A minibinder for an Actinomycetes YCII-related domain-containing protein

The starting design is a helical minibinder of 73 residues, modelled with its second and fourth helices against a YCII-related domain-containing protein from Actinomycetes.

Starting design: GEDEELEELAELLREAAENAEHSPSARALIEAMVYMVSEAMSDPEFRSNPEARKRFKESLKSMLSSLEERARR

Target, possibly one domain of the full protein: MQFIMWSSHSPESEAGTPPSPELMADMAEFMNEVAQAGILVTAGGCPPSSQVVRITSEGGKITHTDGPFTETKELIGGFAIVDVKSMEEAVEWSTRFFKVGGGDGYGYVSPLFTGAGD

In silico complex, binder last:
């Protein structure tokens, strides 16, 4: 089953603060665990909100707003699509990601329909 | 130097990404790791931390081995 997972930037990441050497090593070790599990379909990261454009549709009117934004909880700092056995497993992987990162933020996990297994 | 092994790992990861273009899951993981290597090599604080560098290199080597094994199947 496929799930899409994403997280907001932490306040440090949104401000452009580079990760510590220890965080870099911890994340590399976590990514190795992901590789061993063979669950990753795709992943990516996004820059801080200063490089983001919001597109708003209200009543058929389209507007564009350039960042930075003060409310970024729903904006993507990073994302992954995983193929796992259940929502519970996907949530566990997302939980481990936050434990490794150690920053404040929001993470989301949703089923992802691919048309093949819905 | 301290950067030679990281530079070799970066080159191996770039080659692995090229060889994995028909395996989206392997490609995604490799590209994430290539980005991390690039960030690590540009950070003087990381480059001056032997323990962090050792842990980082060990994780990358293990990942490369895992990806190469998976690609042969």
């Amino acid at each position: 089953m496929q799930f899409i997972m994403w997280s907001s930037h932490s306040p440090e990441s949104e401000a452009g603060t580079p990760p510590s050497p220890e965080l870099m090593a911890d994340m590399a070790e976590f990514m190795n665990e992901v590789a061993q599990a063979g669950i990753l379909v795709t992943a990516g990261g996004c820059p801080p909100s200063s490089q983001v454009v919001r597109i708003t549709s209200e009543g058929g009117k389209i507007t564009h707003t350039d960042g930075p934004f003060t409310e970024t909880k729903e904006l993507i700092g990073g994302f992954a699509i995983v193929d796992v056995k259940s929502m519970e497993e996907a949530v566990e992987w997302s939980t481990r990601f936050f434990k490794v990162g150690g920053g404040d933020g929001y993470g989301y996990v949703s089923p992802l329909f691919t048309g093949a297994g819905d | 130097g301290e950067d030679e092994e990281l530079e070799e790992l970066a080159e191996l990861l770039r080659e692995a990404a090229e060889n994995a273009e028909h395996s989206p899951s392997a490609r995604a993981l490799i590209e994430a790791m290539v980005y991390m290597v690039s960030e690590a090599m540009s950070d003087p604080e990381f480059r001056s931390n032997p323990e962090a560098r050792k842990r980082f290199k060990e994780s990358l080597k293990s990942m490369l081995s895992s990806l190469e094994e998976r690609a042969r199947r």

The binder's Leu29, Met36, Phe56 and Met63 cover a mostly nonpolar stretch from target Met27 to Leu40. Binder Phe46 and Ala52 meet target Pro21, while binder Arg55 forms salt bridges with target Asp26 and Glu29. Every structure and outcome here reflects a computer model's picture of the interface rather than an experiment. Residues belong to the binder unless marked as the target's.

What does M36Q/A52K/S62A do to the starting design?

Prediction: The variant ranks far lower, with no reliable placement on the target. It puts polar groups where Met36 met target Met27 and Ala28 and where Ala52 met target Pro21, and it removes Ser62's hydroxyl. Spoiled nonpolar contacts are a plausible cause, though no change is isolated.

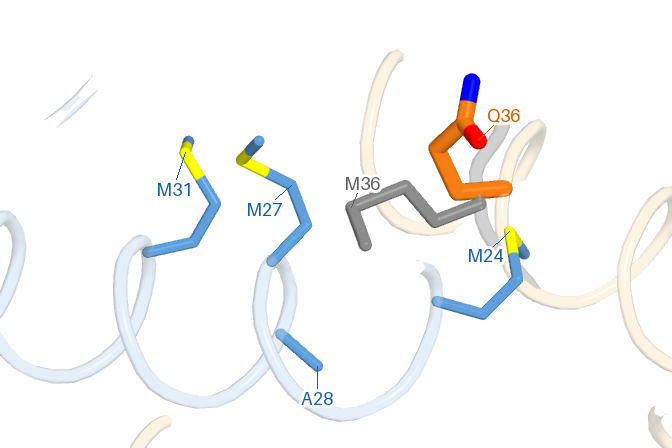
M36Q overlaid near target Met27 and Ala28, with the old side chain gray, the new orange and target residues blue. Throughout, dashed lines are the polar contacts of just the one model drawn; the text counts only contacts that most of the models share.

What about S62G alone?

Prediction: It is expected to be a far stronger binder and becomes the running best. In helix 4, Ser62 hydrogen-bonded to target Asn32 and Gln36. Glycine bonds to that glutamine through its backbone, and binder Ser66 now touches it too. Losing the side chain may let the helices settle together.

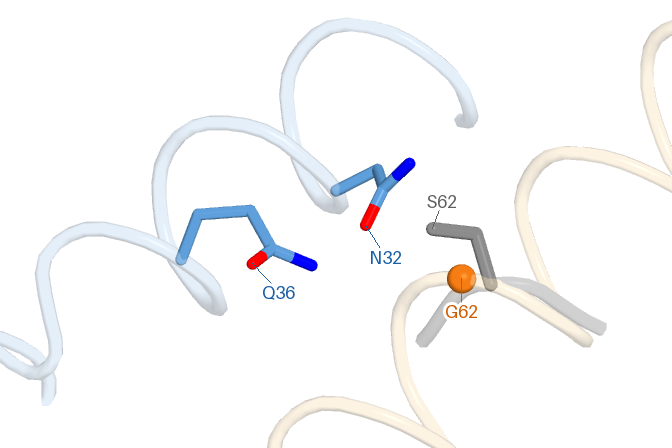
S62G beside target Asn32 and Gln36.

Does E45V make a difference?

Prediction: It ranks about level with the running best and is not kept. Valine in helix 3 touches target Pro21 as glutamate did, suggesting that this contact needs no charge. Ser66 loses touch with target Gln36.

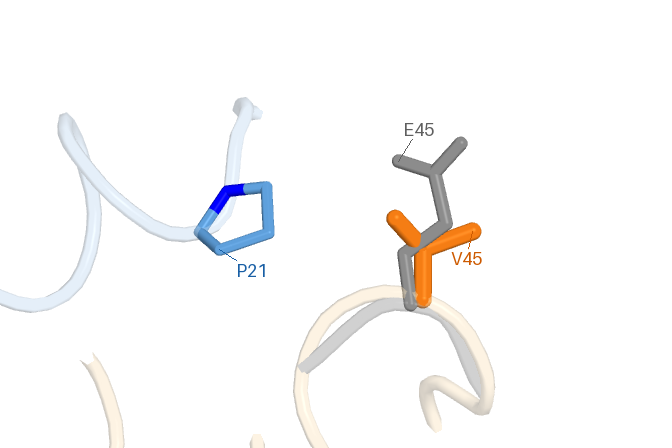
E45V beside target Pro21.

How does A52F/R55K/R70Y fare?

Prediction: It is predicted to bind far worse, and its position is uncertain. Before, Ala52 met target Pro21, Arg55 paired with the target's acids, and Arg70 grazed target Ala35 and Gly38. Phenylalanine may be too large for alanine's place, but the other changes could contribute.

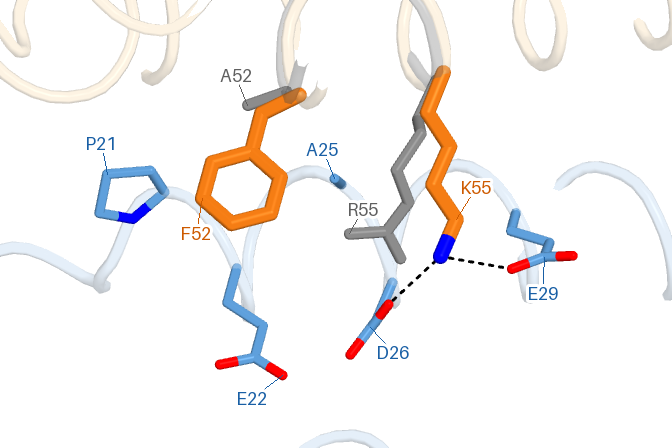
R55K and A52F near target Pro21, Asp26 and Glu29.

What happens with A32Y?

Prediction: The variant underperforms in silico. Ala32 in helix 2 only brushed target Met31, whereas tyrosine rests against it. Arg55 adds contact with target Glu29, and Ser66 trades target Gln36 for a hydrogen bond to target Ala35's backbone. These contacts do not explain the decline.

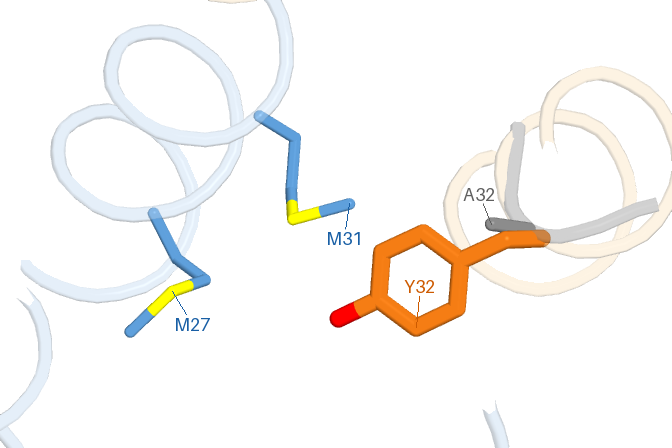
A32Y near target Met27 and Met31.

Where does S25A/D43E/E45S rank?

Prediction: It ranks lower than the running best. Position 25 still skims target Leu40 and Val41, and position 45 still meets target Pro21. The longer loop residue Glu43 keeps target Met24 and also reaches target Pro18, while Ser66 leaves target Gln36. No clear cause emerges.

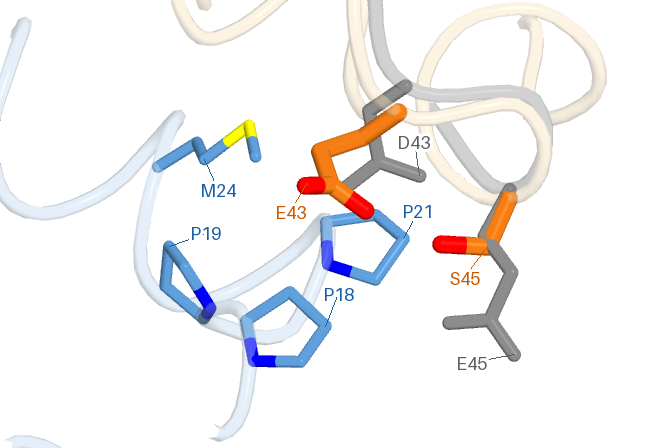
D43E and E45S near target Pro18, Pro21 and Met24.

What is the effect of L29I/R55N/G62Y?

Prediction: A far weaker binder is expected, with no dependable bound arrangement. Leu29 lay against target Ala35 and Leu40, and isoleucine reshapes that side chain. Asparagine cannot supply Arg55's salt bridges, and tyrosine may crowd target Gln36 where Gly62 bonded. Their separate effects are unknown.

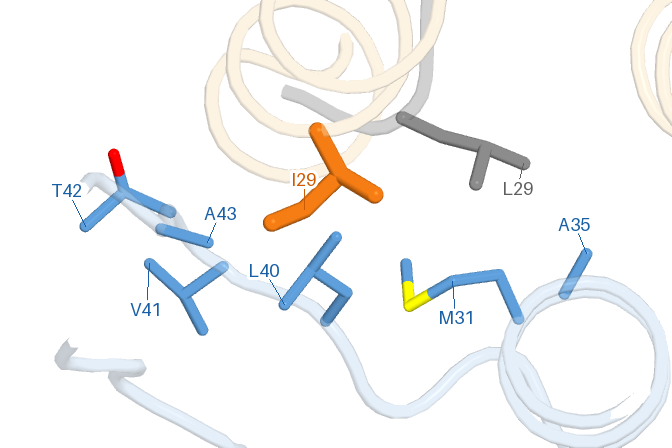
L29I overlaid near target Ala35, Leu40 and Thr42.

How does A40Y/A52F/R55H compare?

Prediction: It ranks far worse and cannot be placed with confidence. Rings replace Ala40, at the fringe of target Met24, and Ala52, against target Pro21. Histidine, shorter and mostly neutral, is unlikely to reproduce Arg55's salt bridges. Both crowding and lost charge may matter.

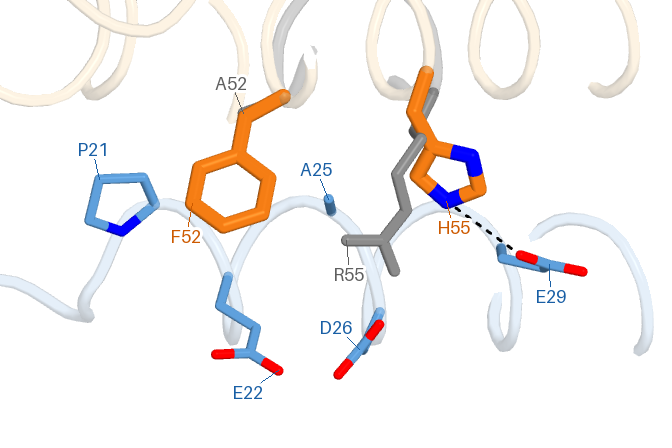
R55H and A52F near target Pro21, Asp26 and Glu29.

What follows from R55W/F56W/M63L?

Prediction: This variant greatly underperforms in silico, leaving its contacts uncertain. In helix 4, Arg55 faced the target's acids, Phe56 covered target Ala28, and Met63 met target Met31, Asn32 and Ala35. The tryptophans remove a charge and add bulk, perhaps disrupting that whole face.

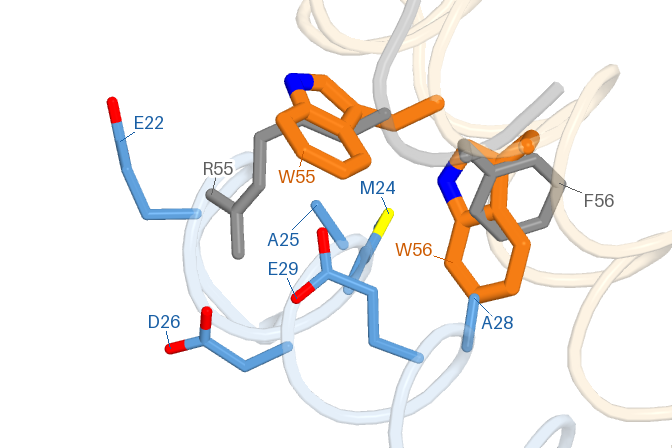
R55W and F56W overlaid near target Asp26, Ala28 and Glu29.

And S59F?

Prediction: It is predicted to bind far worse, and no trustworthy complex emerges. Ser59 sat against target Ala28 and Glu29, hydrogen-bonding to the latter's backbone. The helices probably pass too close here to admit a ring.

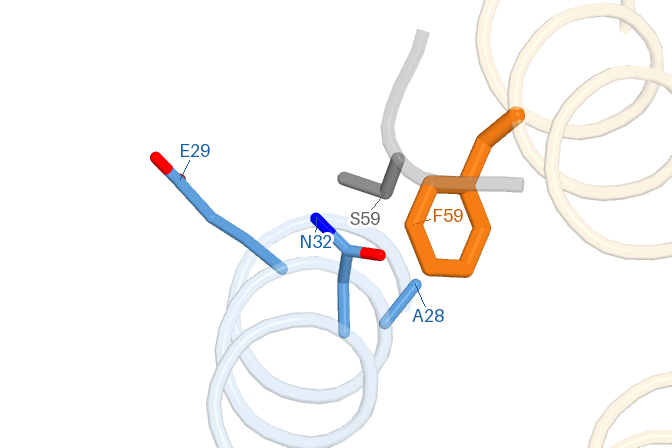
S59F near target Ala28, Glu29 and Asn32.

What does E39Q/A52V/R55K do?

Prediction: It ranks worse. Gln39 touches target Met24 more fully, Val52 reaches target Glu22 as well as Pro21, and Lys55 keeps the salt bridges. Ser25 gains a backbone hydrogen bond with target Val41. However, Met36, Asp43 and Asn49 lose contact with target Met31, Met24 and Pro21, respectively, which may outweigh the gains.

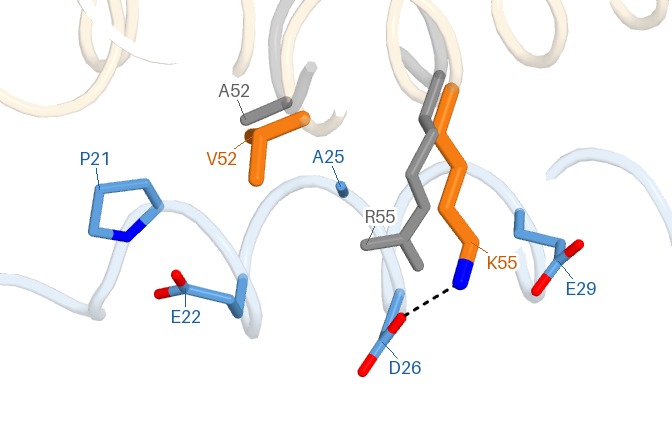
R55K and A52V near target Pro21, Glu22, Asp26 and Glu29.

How does S25N fare?

Prediction: The ranking is essentially unchanged, so the running best stays. Serine in helix 2 grazed target Leu40 and Val41, and asparagine grazes only the leucine, so little seems at stake. Ser66's contact with target Gln36 lapses.

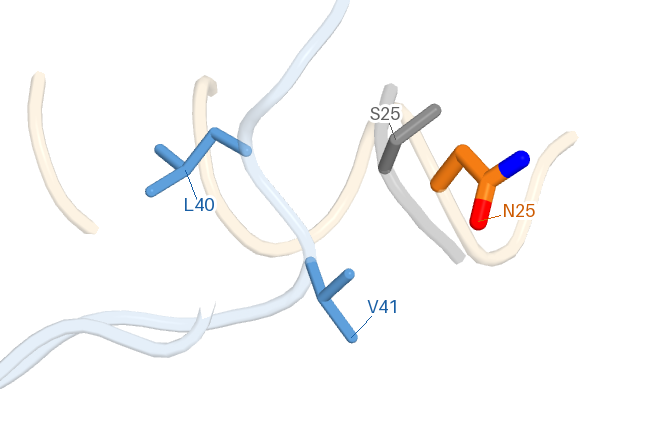
S25N beside target Leu40 and Val41.

What happens with E39K/N49E/S59V?

Prediction: The variant ranks far lower, without a reliable binding position. Glu39 was peripheral, but Asn49 hydrogen-bonded to target Glu22, which could repel a glutamate. Branched valine also lacks the hydroxyl that Ser59 offered to the backbone of target Glu29. Any of these changes could contribute.

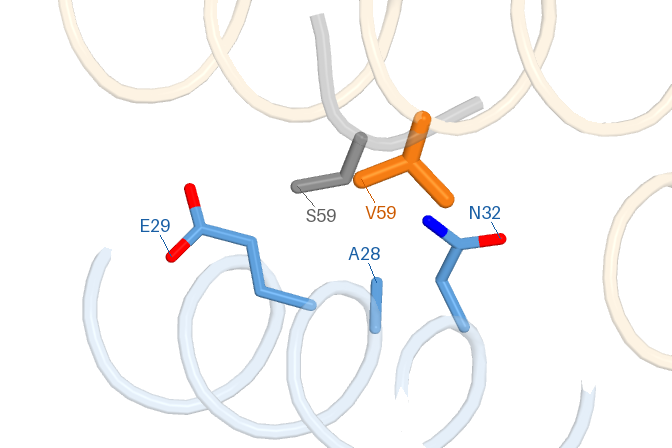
S59V near target Ala28, Glu29 and Asn32.

What about F56P?

Prediction: It is expected to be a far weaker binder, and its placement is unresolved. Proline removes the ring that covered target Ala28 and, lacking a backbone amide hydrogen, probably distorts helix 4.

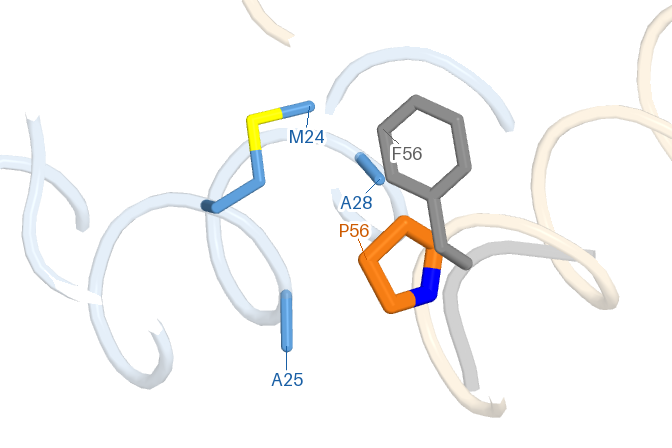
F56P near target Met24, Ala25 and Ala28.

Where does S25N/L29I/S48A rank?

Prediction: It ranks higher and becomes the running best, retaining S62G. Position 25, formerly marginal, now meets target Val41 and Thr42, with a backbone hydrogen bond to the threonine. Ile29 keeps target Leu40 and trades target Ala35 for Thr42, while position 48 still makes no lasting contact. Arg70 gains a bond to target Leu40's backbone, though some contacts with the target helix fade. Since S25N alone was neutral, isoleucine may help seat helix 2 against the target strand, but the gain belongs to the combination.

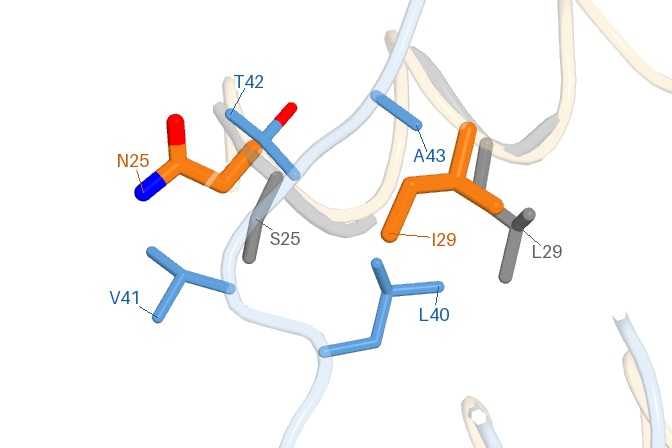
L29I and S25N overlaid near target Leu40, Val41 and Thr42.

What is the effect of S38K/S59A/S66A?

Prediction: It performs about equally in silico and is not carried forward. Position 38 stays off the interface. Ala59 still meets target Ala28 and Glu29, and Ala66 keeps target Ala35 while adding target Gln36. The serines' hydrogen bonds to the target backbone vanish, suggesting they are dispensable here.

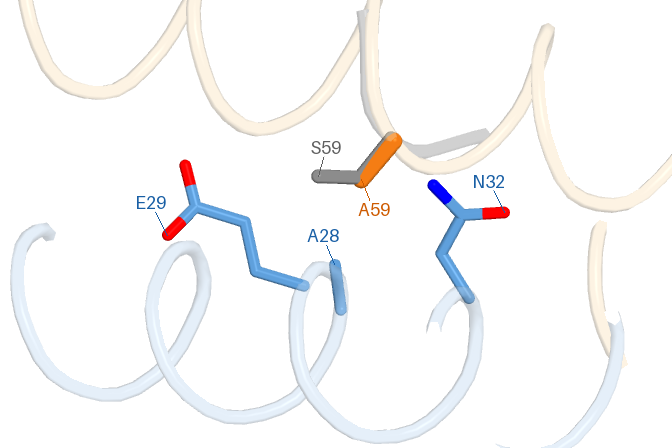
S59A near target Ala28, Glu29 and Asn32.

How does I29M compare?

Prediction: It is predicted to bind worse. Methionine keeps target Leu40 but leaves target Thr42 for Met31 and Ala35 on the target helix. Despite gains elsewhere, Asn25 no longer nestles against target Val41 and Thr42, so a looser fit along the strand may be responsible.

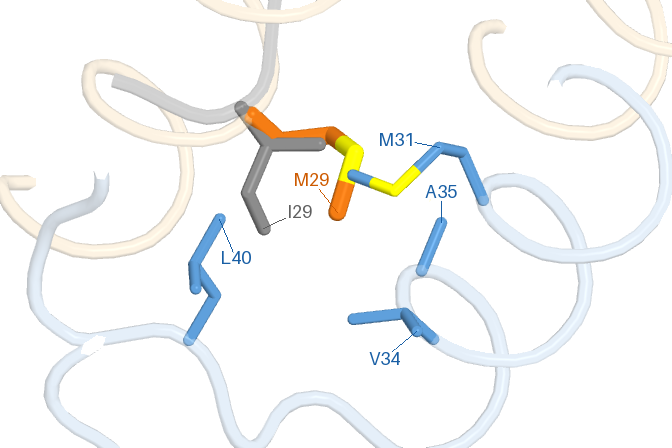
I29M overlaid near target Met31, Ala35 and Leu40.

What does A20L/M63L/S66A do?

Prediction: It ranks about the same and is not adopted. Position 20 remains outside the interface, and leucine preserves Met63's contacts with target Met31 and Asn32. Ala66 still touches target Ala35, and Leu60 gains target Ala28. Positions 59 and 66 lose their hydrogen bonds, again at little apparent cost.

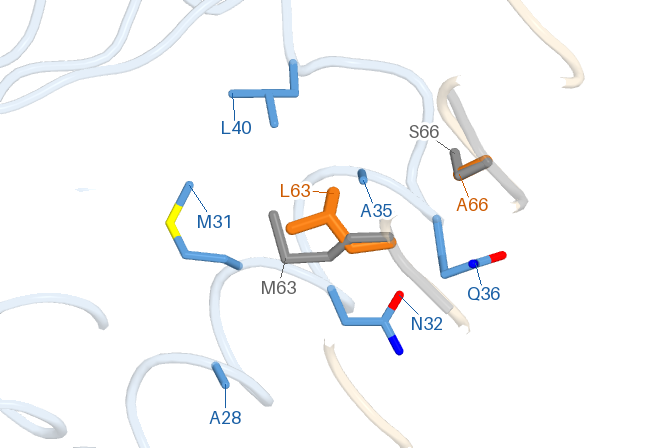
M63L and S66A near target Met31, Asn32 and Ala35.

The best design overall carries S25N/L29I/S48A/S62G and ranks far higher than the start, with a confidently predicted interface.

Its sequence: GEDEELEELAELLREAAENAEHSPNARAIIEAMVYMVSEAMSDPEFRANPEARKRFKESLKGMLSSLEERARR

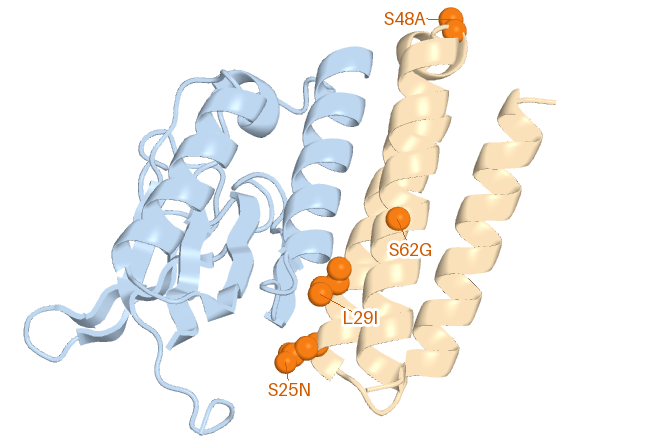
The whole final complex, with the target pale blue, the binder pale orange and side chains that differ from the start as orange spheres.

What, then, does this target want from a binder? The predictions favor a close-fitting helix 4, with glycine at 62, the clearest single gain, and a small serine or alanine at 59. They favor nonpolar cover for the target helix from Met36, Phe46, Ala52, Phe56 and methionine or leucine at 63. Arg55 complements target Asp26 and Glu29, though it was never changed alone. Along the target strand, the favored pairing is Asn25 with Ile29.

The predictions argue against a ring at 59, proline at 56, tyrosine at 32 and methionine at 29 and, less certainly, against enlarging Ala52 or removing the charge at 55. Here a snug fit appears to count for more than added bulk or extra contacts.